The binder covers a surface of the target, a type II toxin-antitoxin system HicA family toxin, made up of a charged strand, a neighbouring turn and the acidic end of a helix. The binder is an antibody Fv. All structures and outcomes here are predictions from a model, and none has been checked by experiment.

Target: MGRREKLLARIRNNPKGVRFEDLTKLLEWYGFELKRVKGSHHAYTRGCHNLIVPKRKPHLHSYVVKDALKILDELLEDEEDG

Starting design: VH: QVQLVQSGAEVKKPGSSVKVSCKASGGSFSISSVSWVRQAPGQGLEWMGWISKSQGNANYAQKFQGRVIITADESSNTAYMELNSLKSEDTAVYYCAKPYYKRVNDDNNGVTFSFAIWGQGTMVTVSS VL: DIVLTQTPLSLPVSLGDQASISCRSSQSLVDILGKNYLHWYLQKPGQSPKLLIYKASNRLSGVPDRFSGSGSGTDFTLKISRVEAEDLGVYFCSQDLETPFYTFGAGTKLELK

The predicted pose of the binder on its target:
């Protein structure tokens, strides 16, 4: 189990305690790219998926984390081992 | 090898509807995140829309808003594109396509490609 | 509302020639990190489009070295250093700057003289 899978598991186990830096690192490790920043809103994209991550301290709103996890679950169904 | 296999060619009358299917086979990947792209004879490509399971909603190109319905049936691993109120200018080959993720070098940027996996296309002819 | 304009629309060549295809965008395709969301496809007769180049200049695995992409912002070029018979077909640029929306150029037909 690699670093991205360990981070994913940690975030899944506590979606209410997720820092902005942890979620954005996870997204980047799973192929998302930061495309646009407007105020606190960070737009991350992969393929047709678009996720807005509002920067916030000490933790992100849990709904943002849960939305990200739903997208990642969908993408993991499609991921090719290569 | 993962493939997208589409339903066969159709001939339709103006004013009717068509529903094209796109089935994923040869793997375990989800069909719920596919896009539809069409190509009129001798013309370029037009992105029509896509659906995402995780987001719960489809997104459509403005040109097709109100006429296109994109759905997915995960139990059969099949996506559908329905185009209503057909006109002769809707005569085209309709493709389903999926983005493909693969790390391609040591840049350490995971890369999502645009449409790297395509169905074989479905010719839809709209004529009187 | 991003429009891609390709030139030329038809490019007759002899095998072994260098070919150059232009794609111009109505607005910049560069993101906050300097990445250009411009991609190139080849569609051979009777086939589905095939991705060749992503993000302006990156060849997909299996694409020969004779293909190269360049450009940034609004002006992009695909070059083929020595055209082979398997390279004939229609080349499209596409953009996906504003996810999930895509647009395509009208295409450039690479064909024998």
């Amino acid at each position: 189990m690699g670093r991205r899978e360990k981070l994913l598991a940690r975030i899944r186990n506590n979606p209410k305690g997720v820092r902005f830096e942890d979620l954005t690192k996870l997204l980047e490790w799973y192929g998302f790219e930061l495309k646009r920043v407007k105020g606190s809103h960070h737009a991350y994209t992969r393929g047709c998926h678009n996720l807005i991550v509002p920067k916030r301290k000490p933790h992100l709103h849990s709904y943002v984390v849960k939305d990200a996890l739903k997208i990642l679950d969908e993408l993991l169904e499609d991921e090719e081992d290569g | 090898q993962v493939q997208l296999v589409q339903s066969g060619a159709e001939v339709k009358k103006p004013g009717s509807s068509v529903k094209v299917s796109c089935k994923a086979s040869g793997g375990s990947f989800s069909i719920s995140s596919v896009s539809w792209v069409r190509q009129a004879p001798g013309q370029g490509l037009e992105w029509m829309g896509w659906i995402s399971k995780s987001q719960g909603n489809a997104n459509y190109a403005q040109k097709f808003q109100g006429r296109v319905i994109i759905t997915a049936d995960e139990s059969s691993n099949t996506a559908y594109m329905e185009l209503n109120s057909l006109k002769s200018e809707d005569t085209a080959v309709y493709y389903c396509a999926k983005p493909y993720y693969k790390r391609v070098n040591d840049d350490n940027n995971g890369v999502t490609f645009s449409f790297a996996i395509w169905g074989q296309g479905t010719m839809v002819t709209v004529s009187s | 509302d991003i429009v891609l304009t390709q030139t030329p629309l038809s490019l007759p060549v002899s095998l072994g020639d260098q070919a150059s295809i232009s794609c111009r965008s109505s607005q910049s395709l560069v993101d906050i990190l300097g990445k250009n969301y411009l991609h190139w496809y080849l569609q051979k007769p009777g086939q589905s489009p095939k991705l060749l180049i992503y993000k302006a200049s990156n060849r997909l695995s299996g694409v020969p070295d004779r293909f190269s992409g360049s450009g940034s912002g609004t002006d992009f070029t695909l070059k083929i250093s020595r055209v082979e018979a398997e390279d004939l077909g229609v080349y499209f640029c596409s953009q996906d700057l504003e996810t999930p929306f895509y647009t395509f150029g009208a295409g450039t037909k690479l064909e024998l003289k």

Binder residues are marked VH or VL and numbered sequentially along each chain; unmarked residues are the target's. Each step is compared with the parent sequence, the best design so far, and its changes are carried forward only if it improves on that parent.

Q: VH T112, in CDR-H3, rests against R46. Does VH T112->Y leave the predicted affinity intact?

A: Yes, it is about the same, so the parent stays. Tyrosine keeps R46, adds packing on G47 and hydrogen-bonds to the G47 backbone. The ring seems to fit without bringing any net benefit.

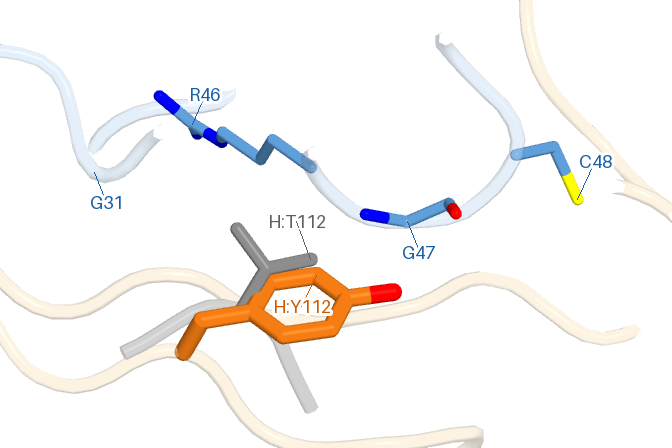
VH T112->Y beside G31, R46, G47 and C48, with the old side chain gray, the new one orange and target residues blue. The close-ups each come from a single predicted structure, whose polar contacts are dashed; the text follows the consensus of the predictions, so the two can differ.

Q: VL L33, in CDR-L1, only grazes L34. What happens to binding in the VL L33->Q variant?

A: It likely goes up, and this becomes the parent sequence. Glutamine lightly touches E33 and L34. Such faint contacts explain little, though a polar amide may suit this charged edge better than leucine.

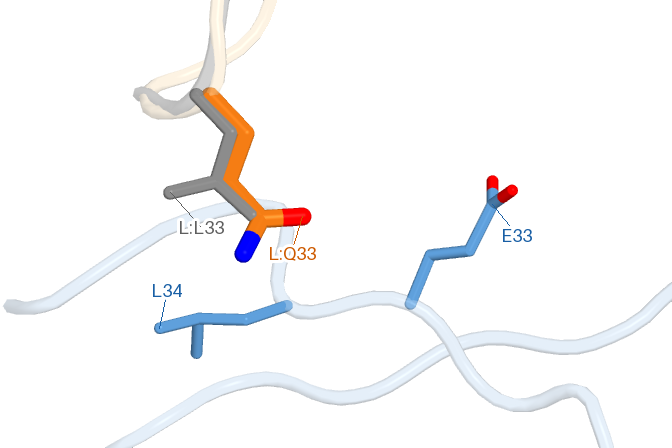
VL L33->Q beside E33 and L34.

Q: In CDR-H3, VH Y101 hydrogen-bonds to R4 and lies against Y30, R46 and E79. VH N109 rests on E28 and W29, bonding to their backbones. If VH Y101->I/N109->P were the only difference from the parent, would binding remain the same?

A: No, it is predicted to decrease. Isoleucine keeps only R46, and proline only W29. Neither side chain can hydrogen-bond, a plausible cost, but their effects cannot be separated.

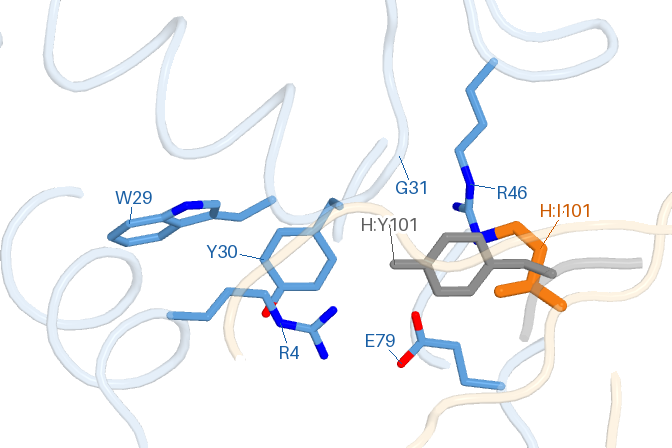
VH Y101->I with R4, W29, Y30, G31, R46 and E79.

Q: VH N109 still has its bonds to the E28 and W29 backbones. Could you check whether VH N109->K gives the target a stronger partner?

A: No, the model gives an equivalent one, and the parent stays. Lysine merely leans on W29, so the asparagine's bonds appear dispensable.

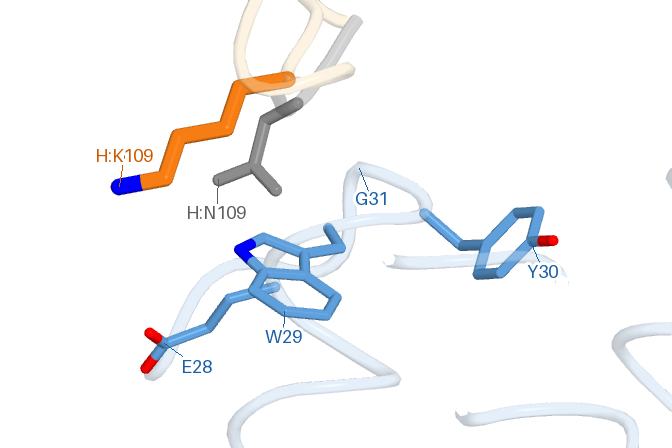
VH N109->K near E28, W29, Y30 and G31.

Q: VH S32, in CDR-H1, brushes E74, and VH Q55, in CDR-H2, hydrogen-bonds to the N50 backbone. Does VH S32->G/Q55->R leave affinity intact?

A: No, predicted affinity actually increases, and both changes join the parent. Arginine keeps the N50 bond, forms a salt bridge with D67 and lies against I71, while glycine skims E74 and D78. A long cation reaching the acidic helix is an attractive explanation, although the glycine may contribute too.

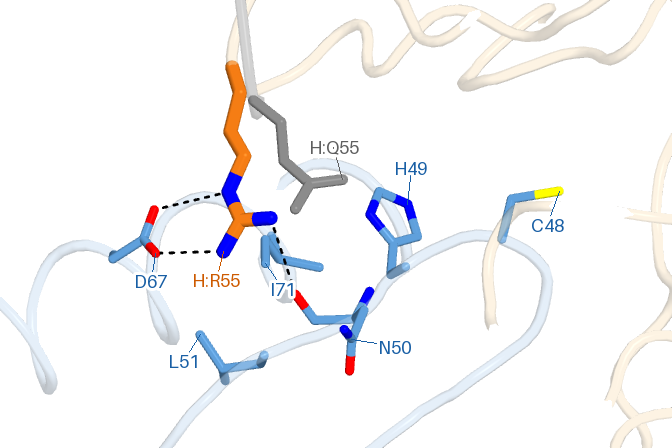
VH Q55->R among C48, H49, N50, L51, D67 and I71.

Q: VH S52, in CDR-H2, has slight contact with H49 and E74. VL Y37, in CDR-L1, hydrogen-bonds to E33 and presses on K35. What happens to binding with VH S52->G/VL Y37->F?

A: It likely goes down. Phenylalanine retains K35 but lacks the hydroxyl that held E33, and glycine just grazes E74. The missing bond is a reasonable suspect, though neither change is tried alone.

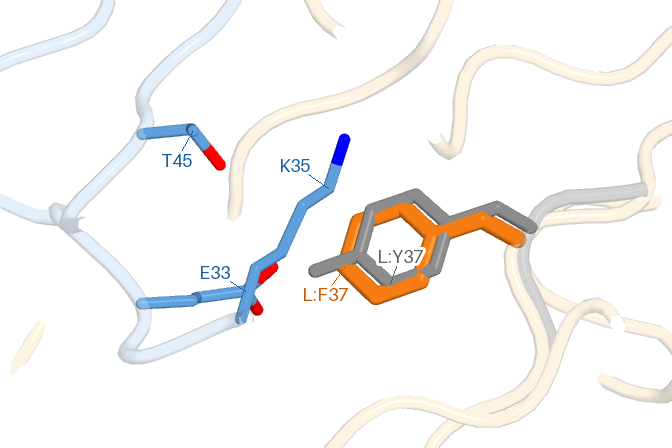
VL Y37->F with E33, K35 and T45.

Q: VL T99, in CDR-L3, hydrogen-bonds to K35 and nestles against T45, C48 and N50. With VL T99->Q as the only difference, would binding remain the same?

A: No, it would be expected to decrease. Glutamine bonds to T45 and the G47 backbone but gives up K35, C48 and N50. The longer side chain probably cannot reproduce threonine's close fit.

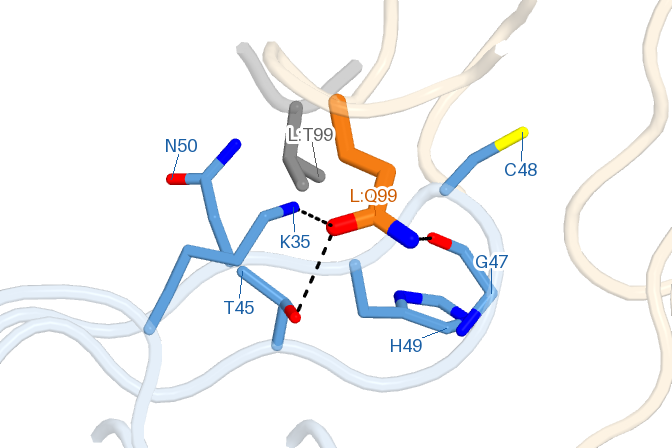
VL T99->Q among K35, T45, G47, C48, H49 and N50.

Q: VH F29, in CDR-H1, scarcely reaches D78. Does VH F29->L give the target a stronger partner?

A: No, a weaker one is predicted. Leucine is just as peripheral, yet VH S30 loses E77 and VH R55 loses I71. The phenylalanine may support the loops from within.

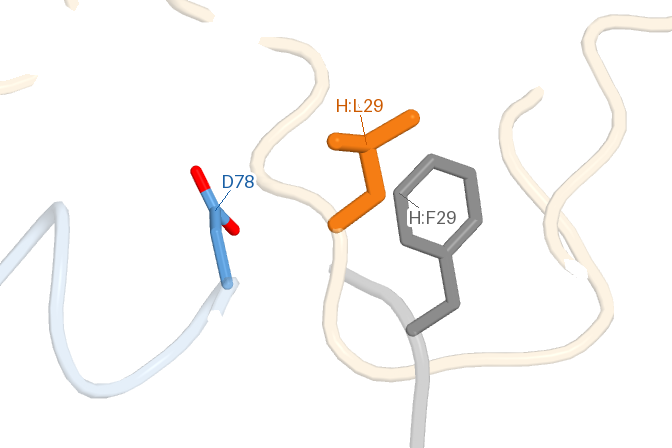
VH F29->L near D78.

Q: VH N109 now grazes E28 and W29, while VH T112 rests on R46 and bonds to the G31 backbone. VL F101, in CDR-L3, has no lasting target contact. Does VH N109->P/T112->Y/VL F101->P leave affinity intact?

A: No, modelled affinity drops. Tyrosine covers R46 and G47, the prolines contribute almost no contact, and the bridge from VH R55 to D67 disappears. Since the tyrosine was tolerated earlier, the prolines may be distorting their loops.

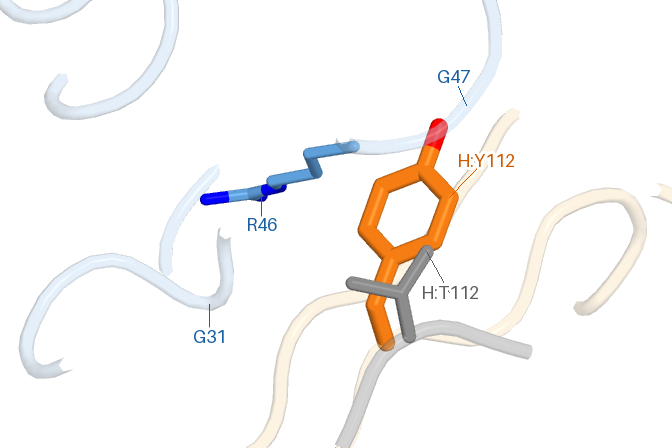
VH T112->Y with G31, R46 and G47.

Q: VH G110, in CDR-H3, lightly meets E28 and G31. What happens to binding in the VH G110->L variant?

A: It likely goes down. Leucine settles on Y30, but VL contacts with E33, L34 and N50 are lost. Added bulk here may nudge the rest of the binder out of place.

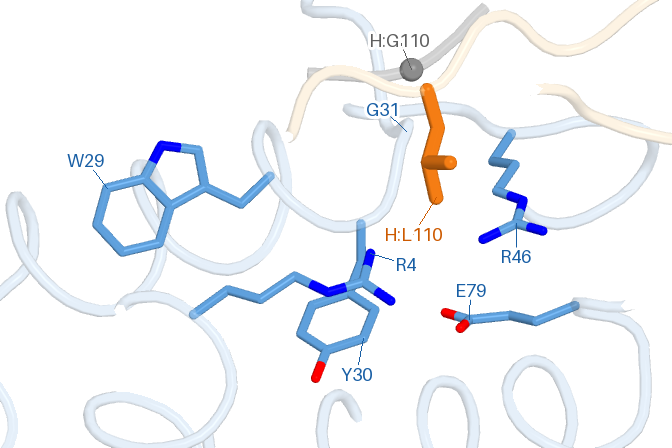
VH G110->L with R4, W29, Y30, G31, R46 and E79.

Q: VH Y101 lies on Y30, G31 and R46, VH D107 in the same loop forms a salt bridge with R3, and VL E98 in CDR-L3 brushes K35. Would binding remain the same with VH Y101->R/D107->V/VL E98->I?

A: No, it is predicted to decrease. Arginine puts positive charge near R4 and R46, valine drops the bridge and grazes W29, and isoleucine skims K35 and R36. Repulsion and the lost charge pair could both matter.

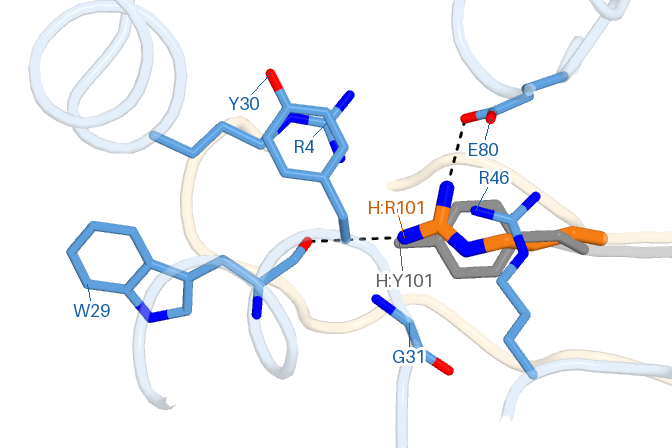
VH Y101->R with R4, W29, Y30, G31, R46 and E80.

Q: VL T99 holds K35 by a hydrogen bond and sits against T45, C48 and N50. Does VL T99->I give the target a stronger partner?

A: No, a weaker one in the model. Isoleucine keeps T45 and C48 but loses K35 and N50. Together with the glutamine result, this suggests that the site wants a small side chain with a hydroxyl.

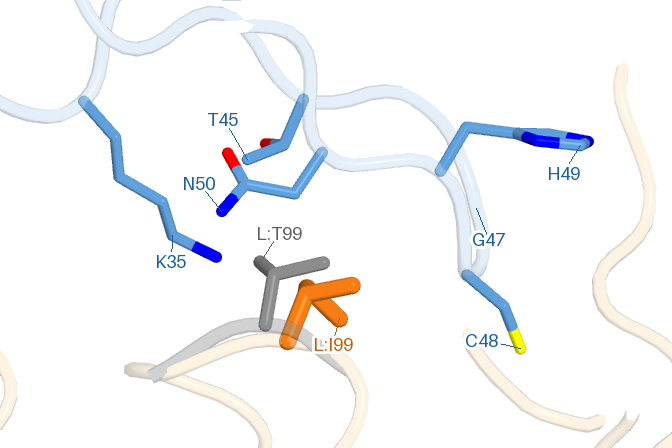
VL T99->I among K35, T45, G47, C48, H49 and N50.

Q: VH D107 pairs with R3, VL D31 in CDR-L1 rests on K35, and VL P100 in CDR-L3 rests on C48. Does VH D107->L/VL D31->Q/P100->E leave affinity intact?

A: No, predicted affinity drops sharply. Leucine only brushes W29, glutamine only brushes L34 and K35, and glutamate finds no stable partner. The binder shifts, and VH S33 lets go of E74. Loosening several footholds at once may be responsible.

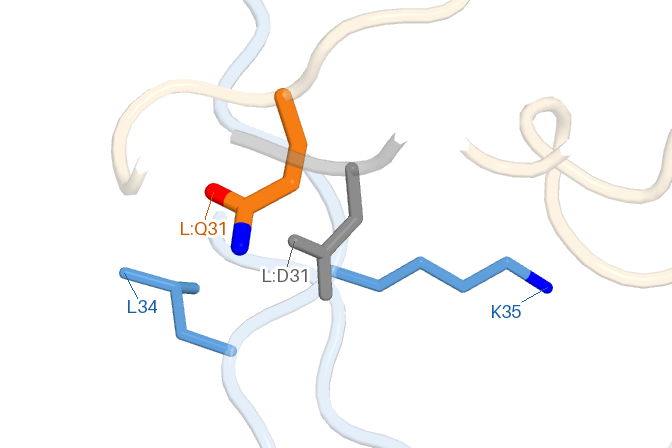
VL D31->Q beside L34 and K35.

Q: VH K53, in CDR-H2, lies on E74 and forms a salt bridge with E77. In CDR-L1, VL D31 touches K35, while VL I32 contacts L34, K35 and V37 and bonds backbone to backbone with K35. What happens to binding with VH K53->V/VL D31->S/I32->V?

A: It likely goes up, and all three changes enter the parent. VH V53 leaves the target, VL S31 keeps K35, and VL V32 keeps L34 and the backbone bond. The binder repositions, with VH S33 trading E74 for C48 and VH R55 settling against D67. The new seating may explain the gain, but no single change can be credited.

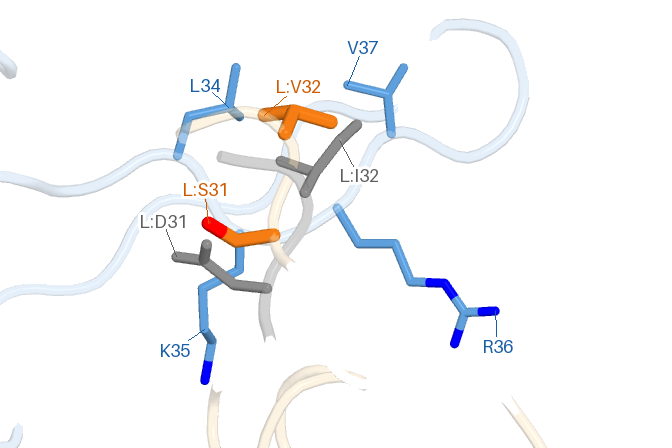
VL I32->V and VL D31->S with L34, K35, R36 and V37.

Q: In this parent, VH G110 makes no consistent target contact. If VH G110->W were the only difference, would binding remain the same?

A: No, a steep decrease is predicted. Tryptophan reaches Y30 and E79, but the binder moves, undoing the contacts of VH S33 with C48 and VH R55 with D67. The large ring seems to fit only at the expense of that seating.

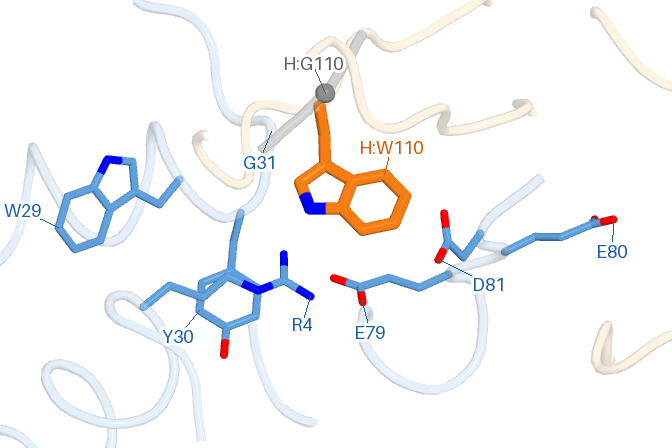
VH G110->W with R4, W29, Y30, G31, E79, E80 and D81, the old binder laid onto the new pose.

Q: VH N109 is now clear of the target, and VH T112 sits on G47, bonding to its backbone. Does VH N109->P/T112->Y give the target a stronger partner?

A: No, a much weaker one is expected. Tyrosine keeps G47 and adds R46, and proline grazes E28 and W29, but the binder shifts and loses the same C48 and D67 contacts. Proline may constrain the loop, or this seating may have less room for tyrosine.

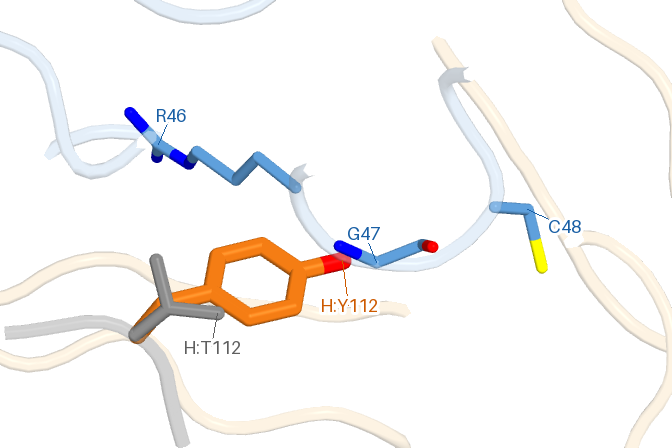
VH T112->Y with R46, G47 and C48, the old binder laid onto the new pose.

Q: VH I31, in CDR-H1, just reaches C48, and VH G110 has no regular partner. Does VH I31->G/G110->W leave affinity intact?

A: No, computed affinity drops a long way. The new glycine's backbone bonds to H49 and tryptophan spreads over Y30, G31, R46 and E79, while VL E98 loses a salt bridge with K38. As before, extra contact from VH position 110 does not pay, perhaps because the loop needs glycine's small size or flexibility.

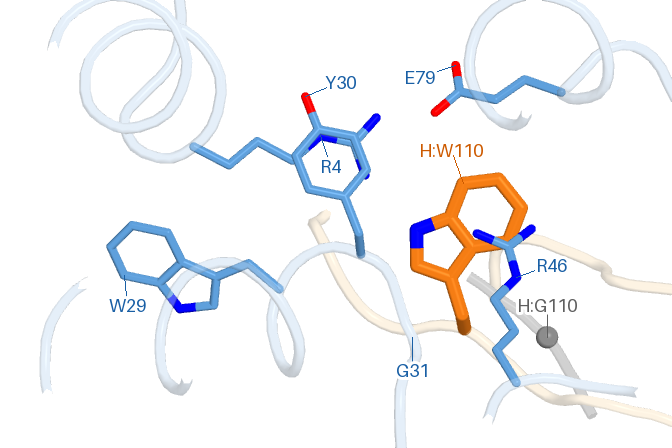
VH G110->W with R4, W29, Y30, G31, R46 and E79.

The best design carries VH S32->G/K53->V/Q55->R and VL D31->S/I32->V/L33->Q. It is predicted to bind far better than the start, with moderate confidence in the modelled interface.

Final design: VH: QVQLVQSGAEVKKPGSSVKVSCKASGGSFSIGSVSWVRQAPGQGLEWMGWISVSRGNANYAQKFQGRVIITADESSNTAYMELNSLKSEDTAVYYCAKPYYKRVNDDNNGVTFSFAIWGQGTMVTVSS VL: DIVLTQTPLSLPVSLGDQASISCRSSQSLVSVQGKNYLHWYLQKPGQSPKLLIYKASNRLSGVPDRFSGSGSGTDFTLKISRVEAEDLGVYFCSQDLETPFYTFGAGTKLELK

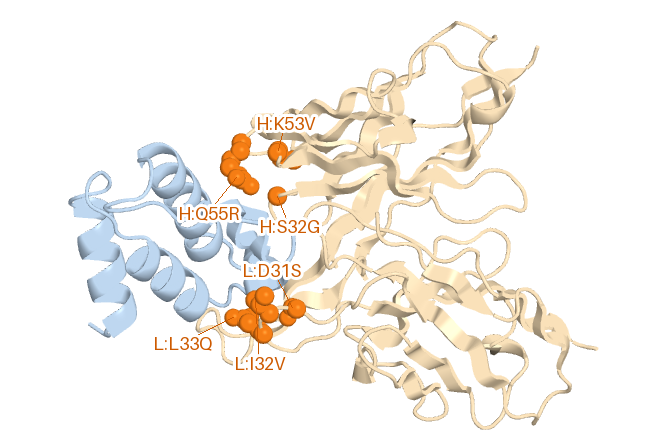
The final complex, target pale blue and binder pale orange, with side chains that differ from the start as orange spheres.

On the target's charged strand, the predictions favor polar complements: VL K35, K55 and Y37 around E33, glutamine at VL 33, and an acid at VL 98 facing R36 and K38. The target's K35 is held by the backbones of VL V32 and D96 and by a small hydroxyl side chain at VL 99.

At the turn, the favored design sets VH S33, P99 and T112 against G47 and C48, with the aromatic VH Y101 on R46. Toward the helix, it uses arginine at VH 55 to span N50 and D67, and serines at VH 30 and 54 to bond with E74.

The predictions favor keeping VH F29 and G110 despite their scant contact, and avoiding bulk at VH 110 or larger side chains at VL 99. Less certainly, because these changes came in combinations, they argue against proline at VH 109, positive charge at VH 101 and removing the hydroxyl from VL Y37.